# Fitting a nanobody to pea TIC 22

The surface this nanobody covers on chloroplastic TIC 22 from Pisum sativum combines hydrophobic side chains from a helix and nearby strands with a loop whose backbone is open to hydrogen bonding. A helix near the target's N-terminus also lies within reach.

Target sequence: ATLTPNHVAKSLAGTSVYTVSNSDNEFVLMSDAEGAKSIGLLCFRQEDAEAFLAQVRSRKKEFRGGAKVVPITLDQVYMLKVEGIAFRFLPDPVQIKNALELRAANRGSFDGVPVFQSDLLVVKKKNKRYCPVYFSKEDLEYELSKVSRSSKGVGVSQHIMVGSFEDVLKKMELSEKSSGWEDLVFIPPGKKHSQHMQEVIA

Starting nanobody: EVQLVESGGGLVQPGGSLTLSCAASGFTVSDYIMAWYRQAPGKKRELVAAITSAGITIYMDSVKGRFTISRDNAKNSVYLQMNSLRAEDTAVYYCARLGTGGSEVVSWGQGTLVTVSS

Predicted structure:
């Protein structure tokens, strides 16, 4: 059997993204390029959501006097997506720069939300092994520095793989149990993976 | 034992109003996305409105401005205020909790029938 939506959602627990609500506490939705459907914008940085709020207020007076930046966790975003709600992520531009540097492609763009992983890092909890996937390259580098100091002459970045959050989610959704994809856990920016596992793995 | 008990359905004339209630037990409603779905005869069940753990709402386009989802954390209950009802709103309405442990994606109530008829 393939991984369930609940399994995928649990792997995303604890990570917050930010969006804008109107004065009635409704999500502010944008039209897609064709005008056919509404898409929610989700920012990995709070200040980007604040910039979006300022833009909405300047264009539509009906959003004045109550519109605000609101958080939502990625597990809840995922469950809404499964139920047919469309979302678009605005990634952290620092992490986009990190992703481009790792690819050495210098192509000027990265599609999607960068995520970072190393095969040198495994997290154990309750007799299970988990493979941490980071939204912040810097957090991954910190954890790598604690294990790789015994690796003479090897740069920390040589052990870092970069991918797209959207691609990883798609692969998890298509994967069978025992494929290894069930072992992923996503680590929020600014958290150590062991602390996060204690908070989310029961 | 998660339980969701809907009430408040009935027969109403076009242009009328109705309030649906959902009493929850076995979990705290503010920890989850709570939602109302509806299923009209011969159609698939569709999301009508949802409220996130932070209290932020989203609505299907056809009900926006007419329906309001709300939550009372003290009563552990969720409501759907339906105004300016139309014949096309006729359906069985279900309260739902999105996201869960175990194998179930959505936990459902029993449903309450709303009939809008002149």

All structures and outcomes here are computed rather than measured, and real binding may differ. Numbering is sequential along each chain, not by an antibody scheme. Every change is in the binder, and each candidate is made from and compared with the parent, the best design so far.

## Candidate 1

Thr100, in the binding loop CDR3, hydrogen-bonds through its backbone to target Asn6. What does Thr100Lys do?

Result: The candidate underperforms in silico and is dropped. The model cannot place it reliably, so its contacts are unknown. A long, charged side chain may be hard to accommodate where the backbone approaches the target.

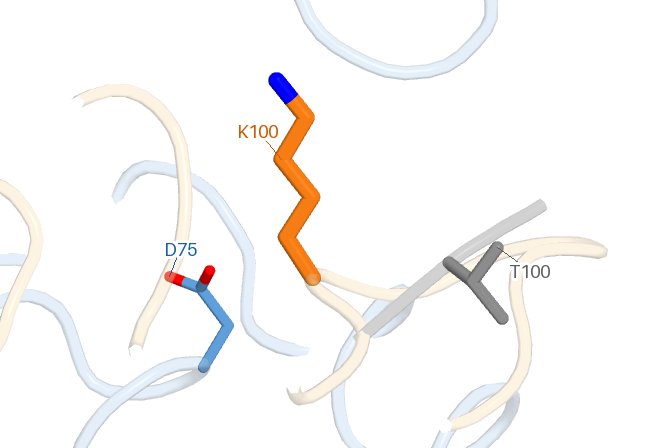
Thr100Lys near target Asp75, with the old side chain gray, the new one orange and target residues blue. The close-ups each come from a single predicted structure, whose polar contacts are dashed; the discussion ignores those that don't recur across predictions.

## Candidate 2

Ser53 in CDR2 hydrogen-bonds to target Gln76, while CDR3's Gly101 and Gly102 graze target Asn6 and Lys10. How does Ser53Gln/Gly101Tyr/Gly102Ile fare?

Result: It is far less likely to bind, by the model, and the parent stays. No dependable complex emerges. Lengthening a short hydrogen-bonding side chain or crowding CDR3 could each be responsible.

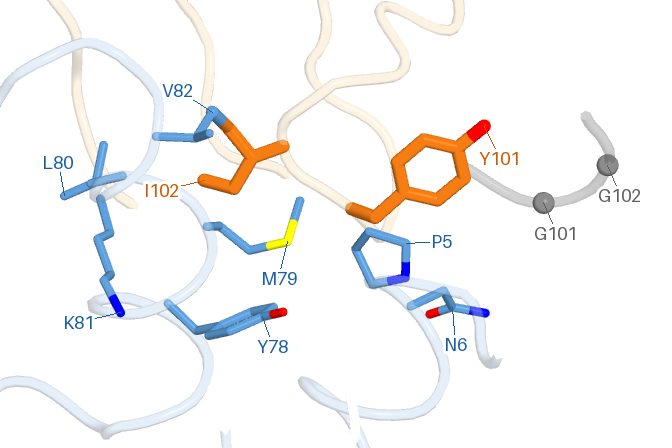
Gly101Tyr and Gly102Ile with target Pro5, Asn6 and Tyr78 through Val82.

## Candidate 3

Ile56 in CDR2 rests against target Ser21, Asn25, Phe27 and Val70. In CDR3, Thr100's backbone bonds to target Asn6, and Gly101 brushes target Asn6 and Lys10. What follows from Ile56Leu/Thr100Gly/Gly101Leu?

Result: This candidate outperforms the parent in silico and replaces it. Leu56 keeps target Ser21 and Phe27, Gly100 keeps the backbone bond, and Leu101 makes little contact. Binder Leu47 and Ile58 gain target Val82, and binder Leu98 gains target Met79, while binder Tyr37 and Thr52 lose target Glu83 and Phe27, respectively. The new hydrophobic packing may explain the gain, though no single change can be credited.

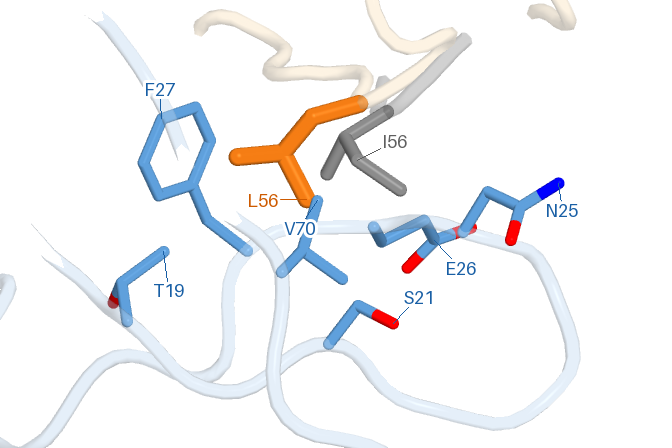
Ile56Leu among target Ser21, Asn25, Phe27 and Val70.

## Candidate 4

Binder Leu56 lies against target Ser21 and Phe27, Thr57 pairs backbones with target Asn25 and Phe27, and Gly100 bonds to target Asn6. What happens with Leu56Ser/Thr57Tyr/Gly100Tyr?

Result: It is expected to be a much weaker binder and is discarded. Its placement is uncertain. Serine plausibly leaves target Phe27 uncovered, and the tyrosines may obstruct close backbone contacts.

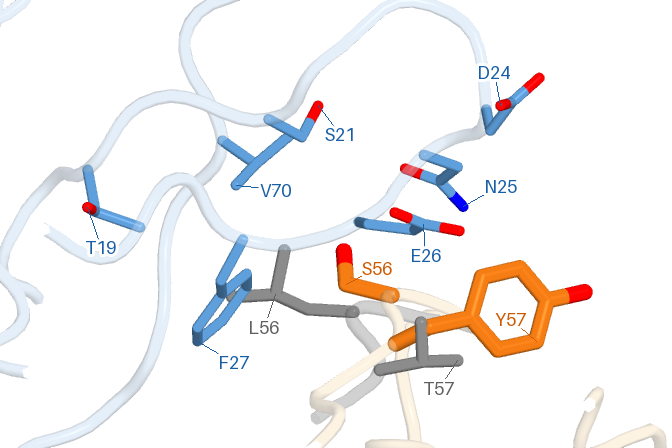
Leu56Ser and Thr57Tyr beside target Ser21, Asp24 through Phe27, and Val70.

## Candidate 5

In the parent, CDR3's Glu104 only skims target Asn6. What is the effect of Glu104Gly?

Result: The candidate underperforms severely in silico, with no reliable docked structure, so Glu104 stays. So slight a contact does not explain the loss. Glutamate may support the loop's shape or supply useful charge.

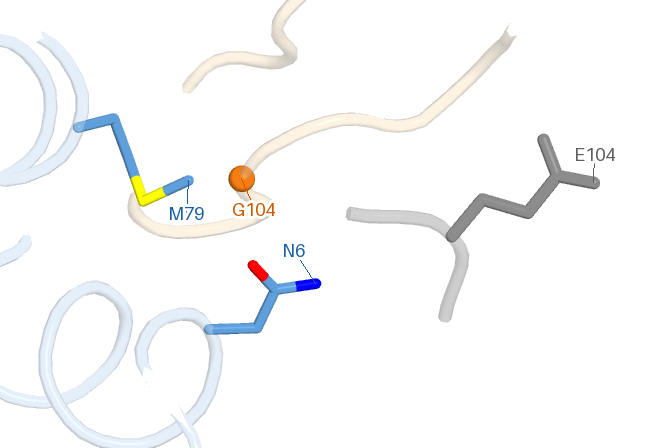
Glu104Gly with target Asn6 and Met79.

## Candidate 6

Ile33 in CDR1 sits against Gln76 and Leu80 on a target helix. How does Ile33Val compare?

Result: It is slightly more likely to bind, by the model, and becomes the parent. Val33 keeps target Gln76 but no longer presses on target Leu80. A smaller side chain that is still branched and hydrophobic may fit the helix a little more easily.

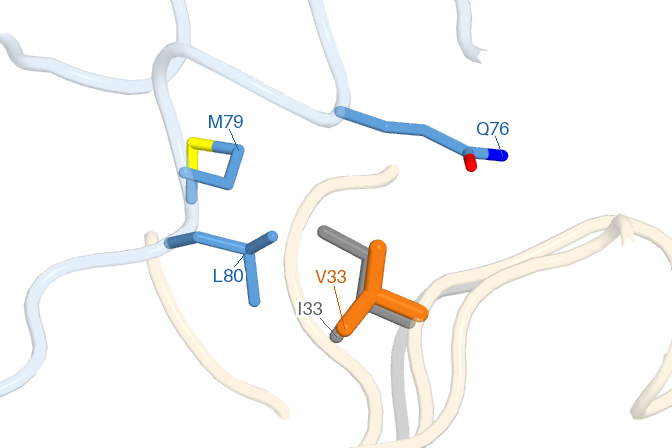
Ile33Val facing target Gln76, Met79 and Leu80.

## Candidate 7

Binder Ser53 bonds to target Gln76 through both backbone and side chain. Binder Gly100 bonds to target Asn6, which Glu104 grazes. What comes of Ser53Leu/Gly100His/Glu104His?

Result: Predicted binding is much weaker, and the parent is retained. The model finds no convincing arrangement. Leucine cannot make serine's side-chain hydrogen bond, but either histidine could also unsettle CDR3.

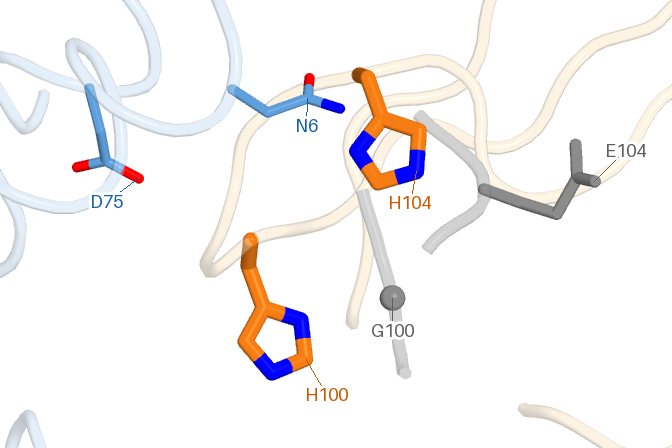
Gly100His and Glu104His with target Asn6 and Asp75.

## Candidate 8

Gly55 in CDR2 lightly touches target Asn25. In CDR3, Leu98 and Val105 meet target Met79, and Val105 also meets target Pro5. Where does Gly55Tyr/Leu98Val/Val105His lead?

Result: It underperforms by a wide margin in silico and is set aside. Tyr55 adds little contact, Val98 keeps target Met79, and His105 keeps only target Pro5. Binder Val33 slides from target Gln76 to Met79 and Leu80, and binder Ser53 loses its side-chain bond to Gln76. A poorer fit along this helix is a plausible cause.

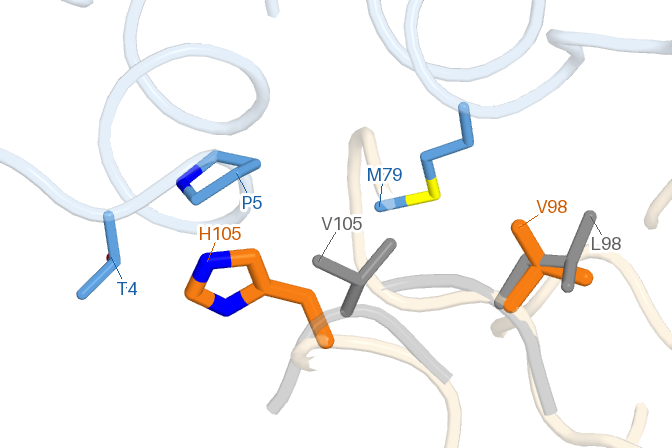
Leu98Val and Val105His with target Thr4, Pro5 and Met79.

## Candidate 9

Val29 in CDR1 and Ser103 and Val106 in CDR3 have no consistent contact with the target. What does Val29Phe/Ser103Gly/Val106Gly do?

Result: It is expected to be a much stronger binder and becomes the parent. Of the new residues, only Gly103 even brushes the target, at Lys81 and Val82. However, the nanobody shifts: its Asp31 backbone bonds to target Gln76, and its Tyr32 and Val33 settle on target Met79. Binder Gly100 and Gly102 release target Asn6, and Leu56 leaves target Ser21. The changes may act indirectly, reshaping the loops so that CDR1 meets the helix more fully.

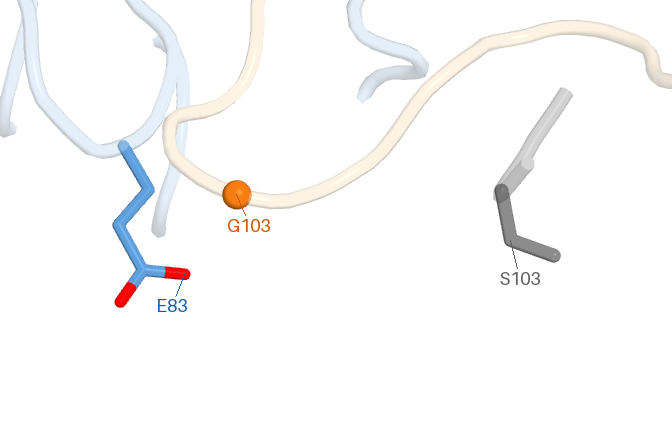
Ser103Gly with target Glu83.

## Candidate 10

Binder Val33 now touches target Gln76, Met79 and Leu80; Leu56 covers target Asn25, Phe27, Val70 and Ile72; and Leu98 meets target Met79. How does Val33Ile/Leu56Ile/Leu98Arg perform?

Result: By the model, it is far less likely to bind, and the parent stands. No trustworthy complex is predicted. Both isoleucines were accommodated in the starting design, so suspicion falls on a charged arginine beside hydrophobic Met79, though that change is not tested alone.

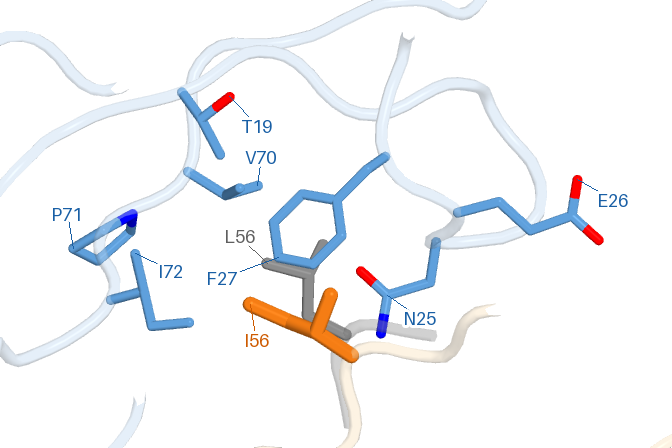
Leu56Ile among target Asn25, Phe27, Val70 and Ile72.

## Candidate 11

Tyr32 in CDR1 rests on target Met79. CDR2's Ala50 and Thr52 graze target Leu80, and Thr52 also grazes target Ile72 and Gln76. What about Tyr32His/Ala50Val/Thr52Val?

Result: It roughly matches the parent in silico and is not adopted. His32 keeps target Met79, both valines reach target Leu80, Val52 meets target Ile72, and binder Gly99 pairs backbones with Met79. Losses may offset these gains: binder Val33 leaves target Leu80, and binder Ser53 and Thr57 lose their side-chain hydrogen bonds.

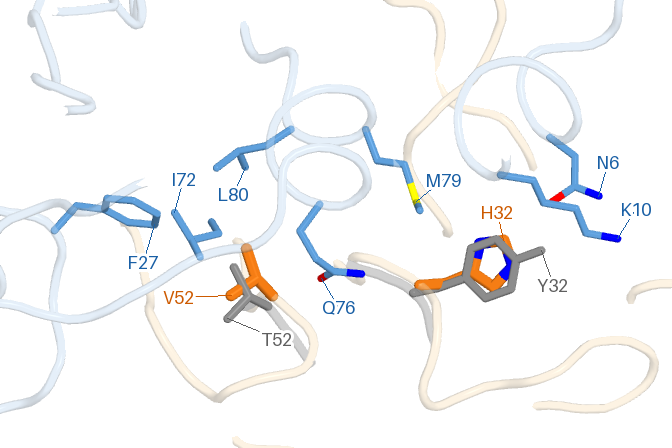
Tyr32His and Thr52Val with target Ile72, Gln76, Met79 and Leu80.

## Candidate 12

The backbone of binder Gly55 hydrogen-bonds to target Asn25. What is the effect of Gly55Thr?

Result: Expected binding is about the same, so glycine stays. Thr55 keeps that bond and adds one from its side chain, and binder Ala54 also bonds to target Asn25. Binder Thr57 loses its side-chain bond to the same residue. Extra polar contacts may gain little over bonds to water.

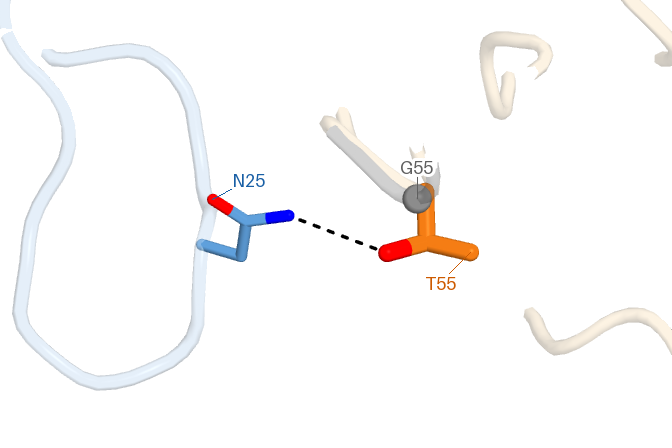
Gly55Thr beside target Asn25.

## Candidate 13

Binder Val33 nestles against target Gln76, Met79 and Leu80. How does Val33Ser fare?

Result: A far weaker binder is expected, and valine stays. The model cannot dock this candidate with confidence. Since isoleucine and valine both serve here, small, polar serine probably fails to cover the helix's hydrophobic face.

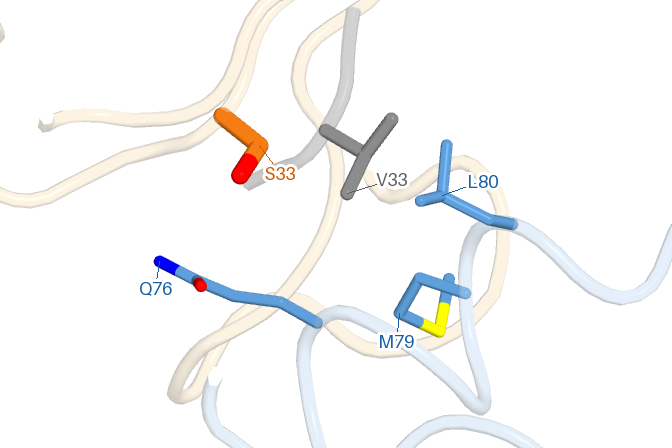
Val33Ser facing target Gln76, Met79 and Leu80.

## Candidate 14

Leu101 in CDR3 now lies against target Pro5 and Glu173. What follows from Leu101Met?

Result: It is about as likely to bind, by the model, and leucine is kept. Met101 holds both contacts and adds target Thr4, with small rearrangements elsewhere. The site seems to accept either hydrophobic side chain.

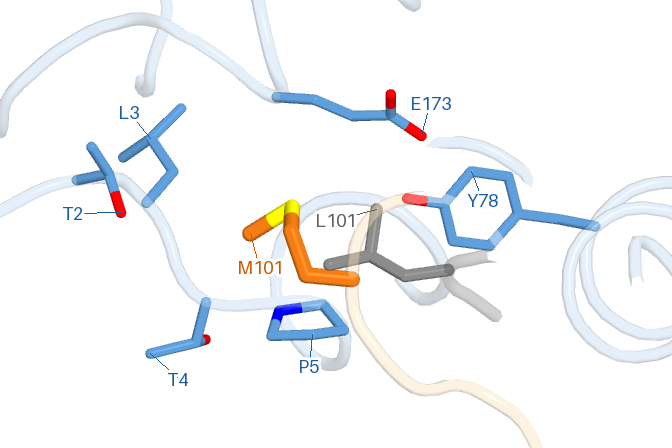
Leu101Met with target Thr4, Pro5, Tyr78 and Glu173.

## Candidate 15

Binder Thr57 pairs backbones with target Asn25 and Phe27, and its hydroxyl bonds to the Asn25 backbone. Binder Leu98 rests on target Met79, and Gly100 skims target Tyr78 and Met79. What happens with Thr57Leu/Leu98Phe/Gly100Thr?

Result: It greatly underperforms in silico, yielding no dependable complex, and is dropped. Leu57 lacks the hydroxyl, and the larger CDR3 residues may crowd the helix. These effects cannot be separated.

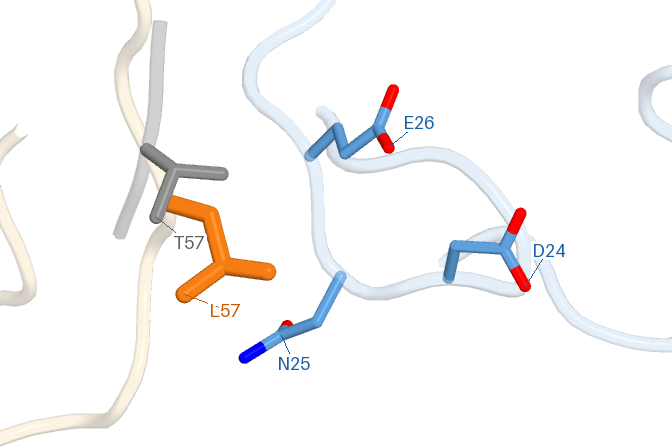
Thr57Leu beside target Asp24, Asn25 and Glu26.

## Candidate 16

In CDR3, Leu98 meets target Met79, Gly99 grazes target Pro5 and Asn6, and Gly103 grazes target Lys81 and Val82. How does Leu98Ile/Gly99Leu/Gly103Arg compare?

Result: It is less likely to bind, by the model, and the parent remains. Ile98 keeps target Met79, Leu99 reaches target Pro5, and Arg103 brushes target Leu3. The framework gains contacts with target Glu83 and a salt bridge to target Glu26. However, binder Thr57 loses its hydroxyl bond and binder Ile58 leaves target Leu80, which may outweigh those gains.

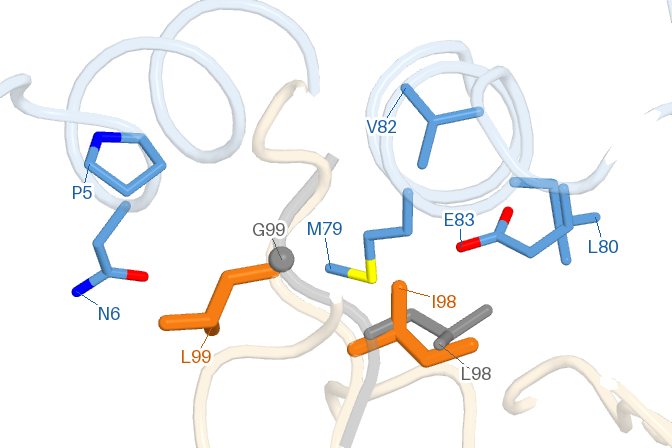
Leu98Ile and Gly99Leu with target Pro5, Asn6, Met79 and Glu83.

## Which design comes out on top?

Candidate 9 is the best overall and is expected to be a much stronger binder than the start, with a confidently predicted interface. It carries Val29Phe/Ile33Val/Ile56Leu/Thr100Gly/Gly101Leu/Ser103Gly/Val106Gly.

Final nanobody: EVQLVESGGGLVQPGGSLTLSCAASGFTFSDYVMAWYRQAPGKKRELVAAITSAGLTIYMDSVKGRFTISRDNAKNSVYLQMNSLRAEDTAVYYCARLGGLGGEVGSWGQGTLVTVSS

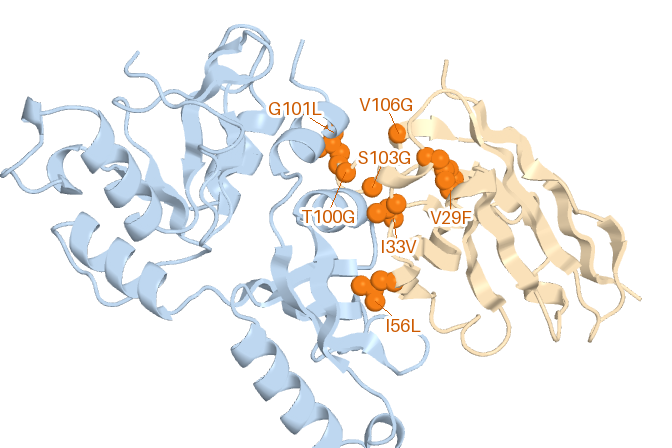
The final complex, with the target pale blue, the binder pale orange and side chains that differ from the start as orange spheres.

## What does this target want from a binder?

On the target helix bearing Gln76, Met79 and Leu80, the predictions favor hydrophobic cover edged with hydrogen bonds. Binder position 33 is the clearest case, preferring valine slightly over isoleucine and greatly over serine. Binder Tyr32 and Leu98 cover target Met79, while the short, polar Ser53 and the Asp31 backbone hold target Gln76.

At the target loop from Asn25 to Phe27, they favor binder Thr57 pairing backbones between the hydrophobic Leu56 and Ile58. Near target Pro5, binder position 101 takes leucine or methionine. The favored binder also has Phe29 and glycines at 100, 103 and 106, though these arrive only in combinations.

The predictions argue against serine at binder position 33, lysine at 100 and glycine at 104. Less certainly, because other changes accompany them, they disfavor larger residues at 53 or 57, serine at 56 and replacements for Leu98. Added contacts alone do not reliably improve predicted binding, and residues with little or no target contact can matter greatly.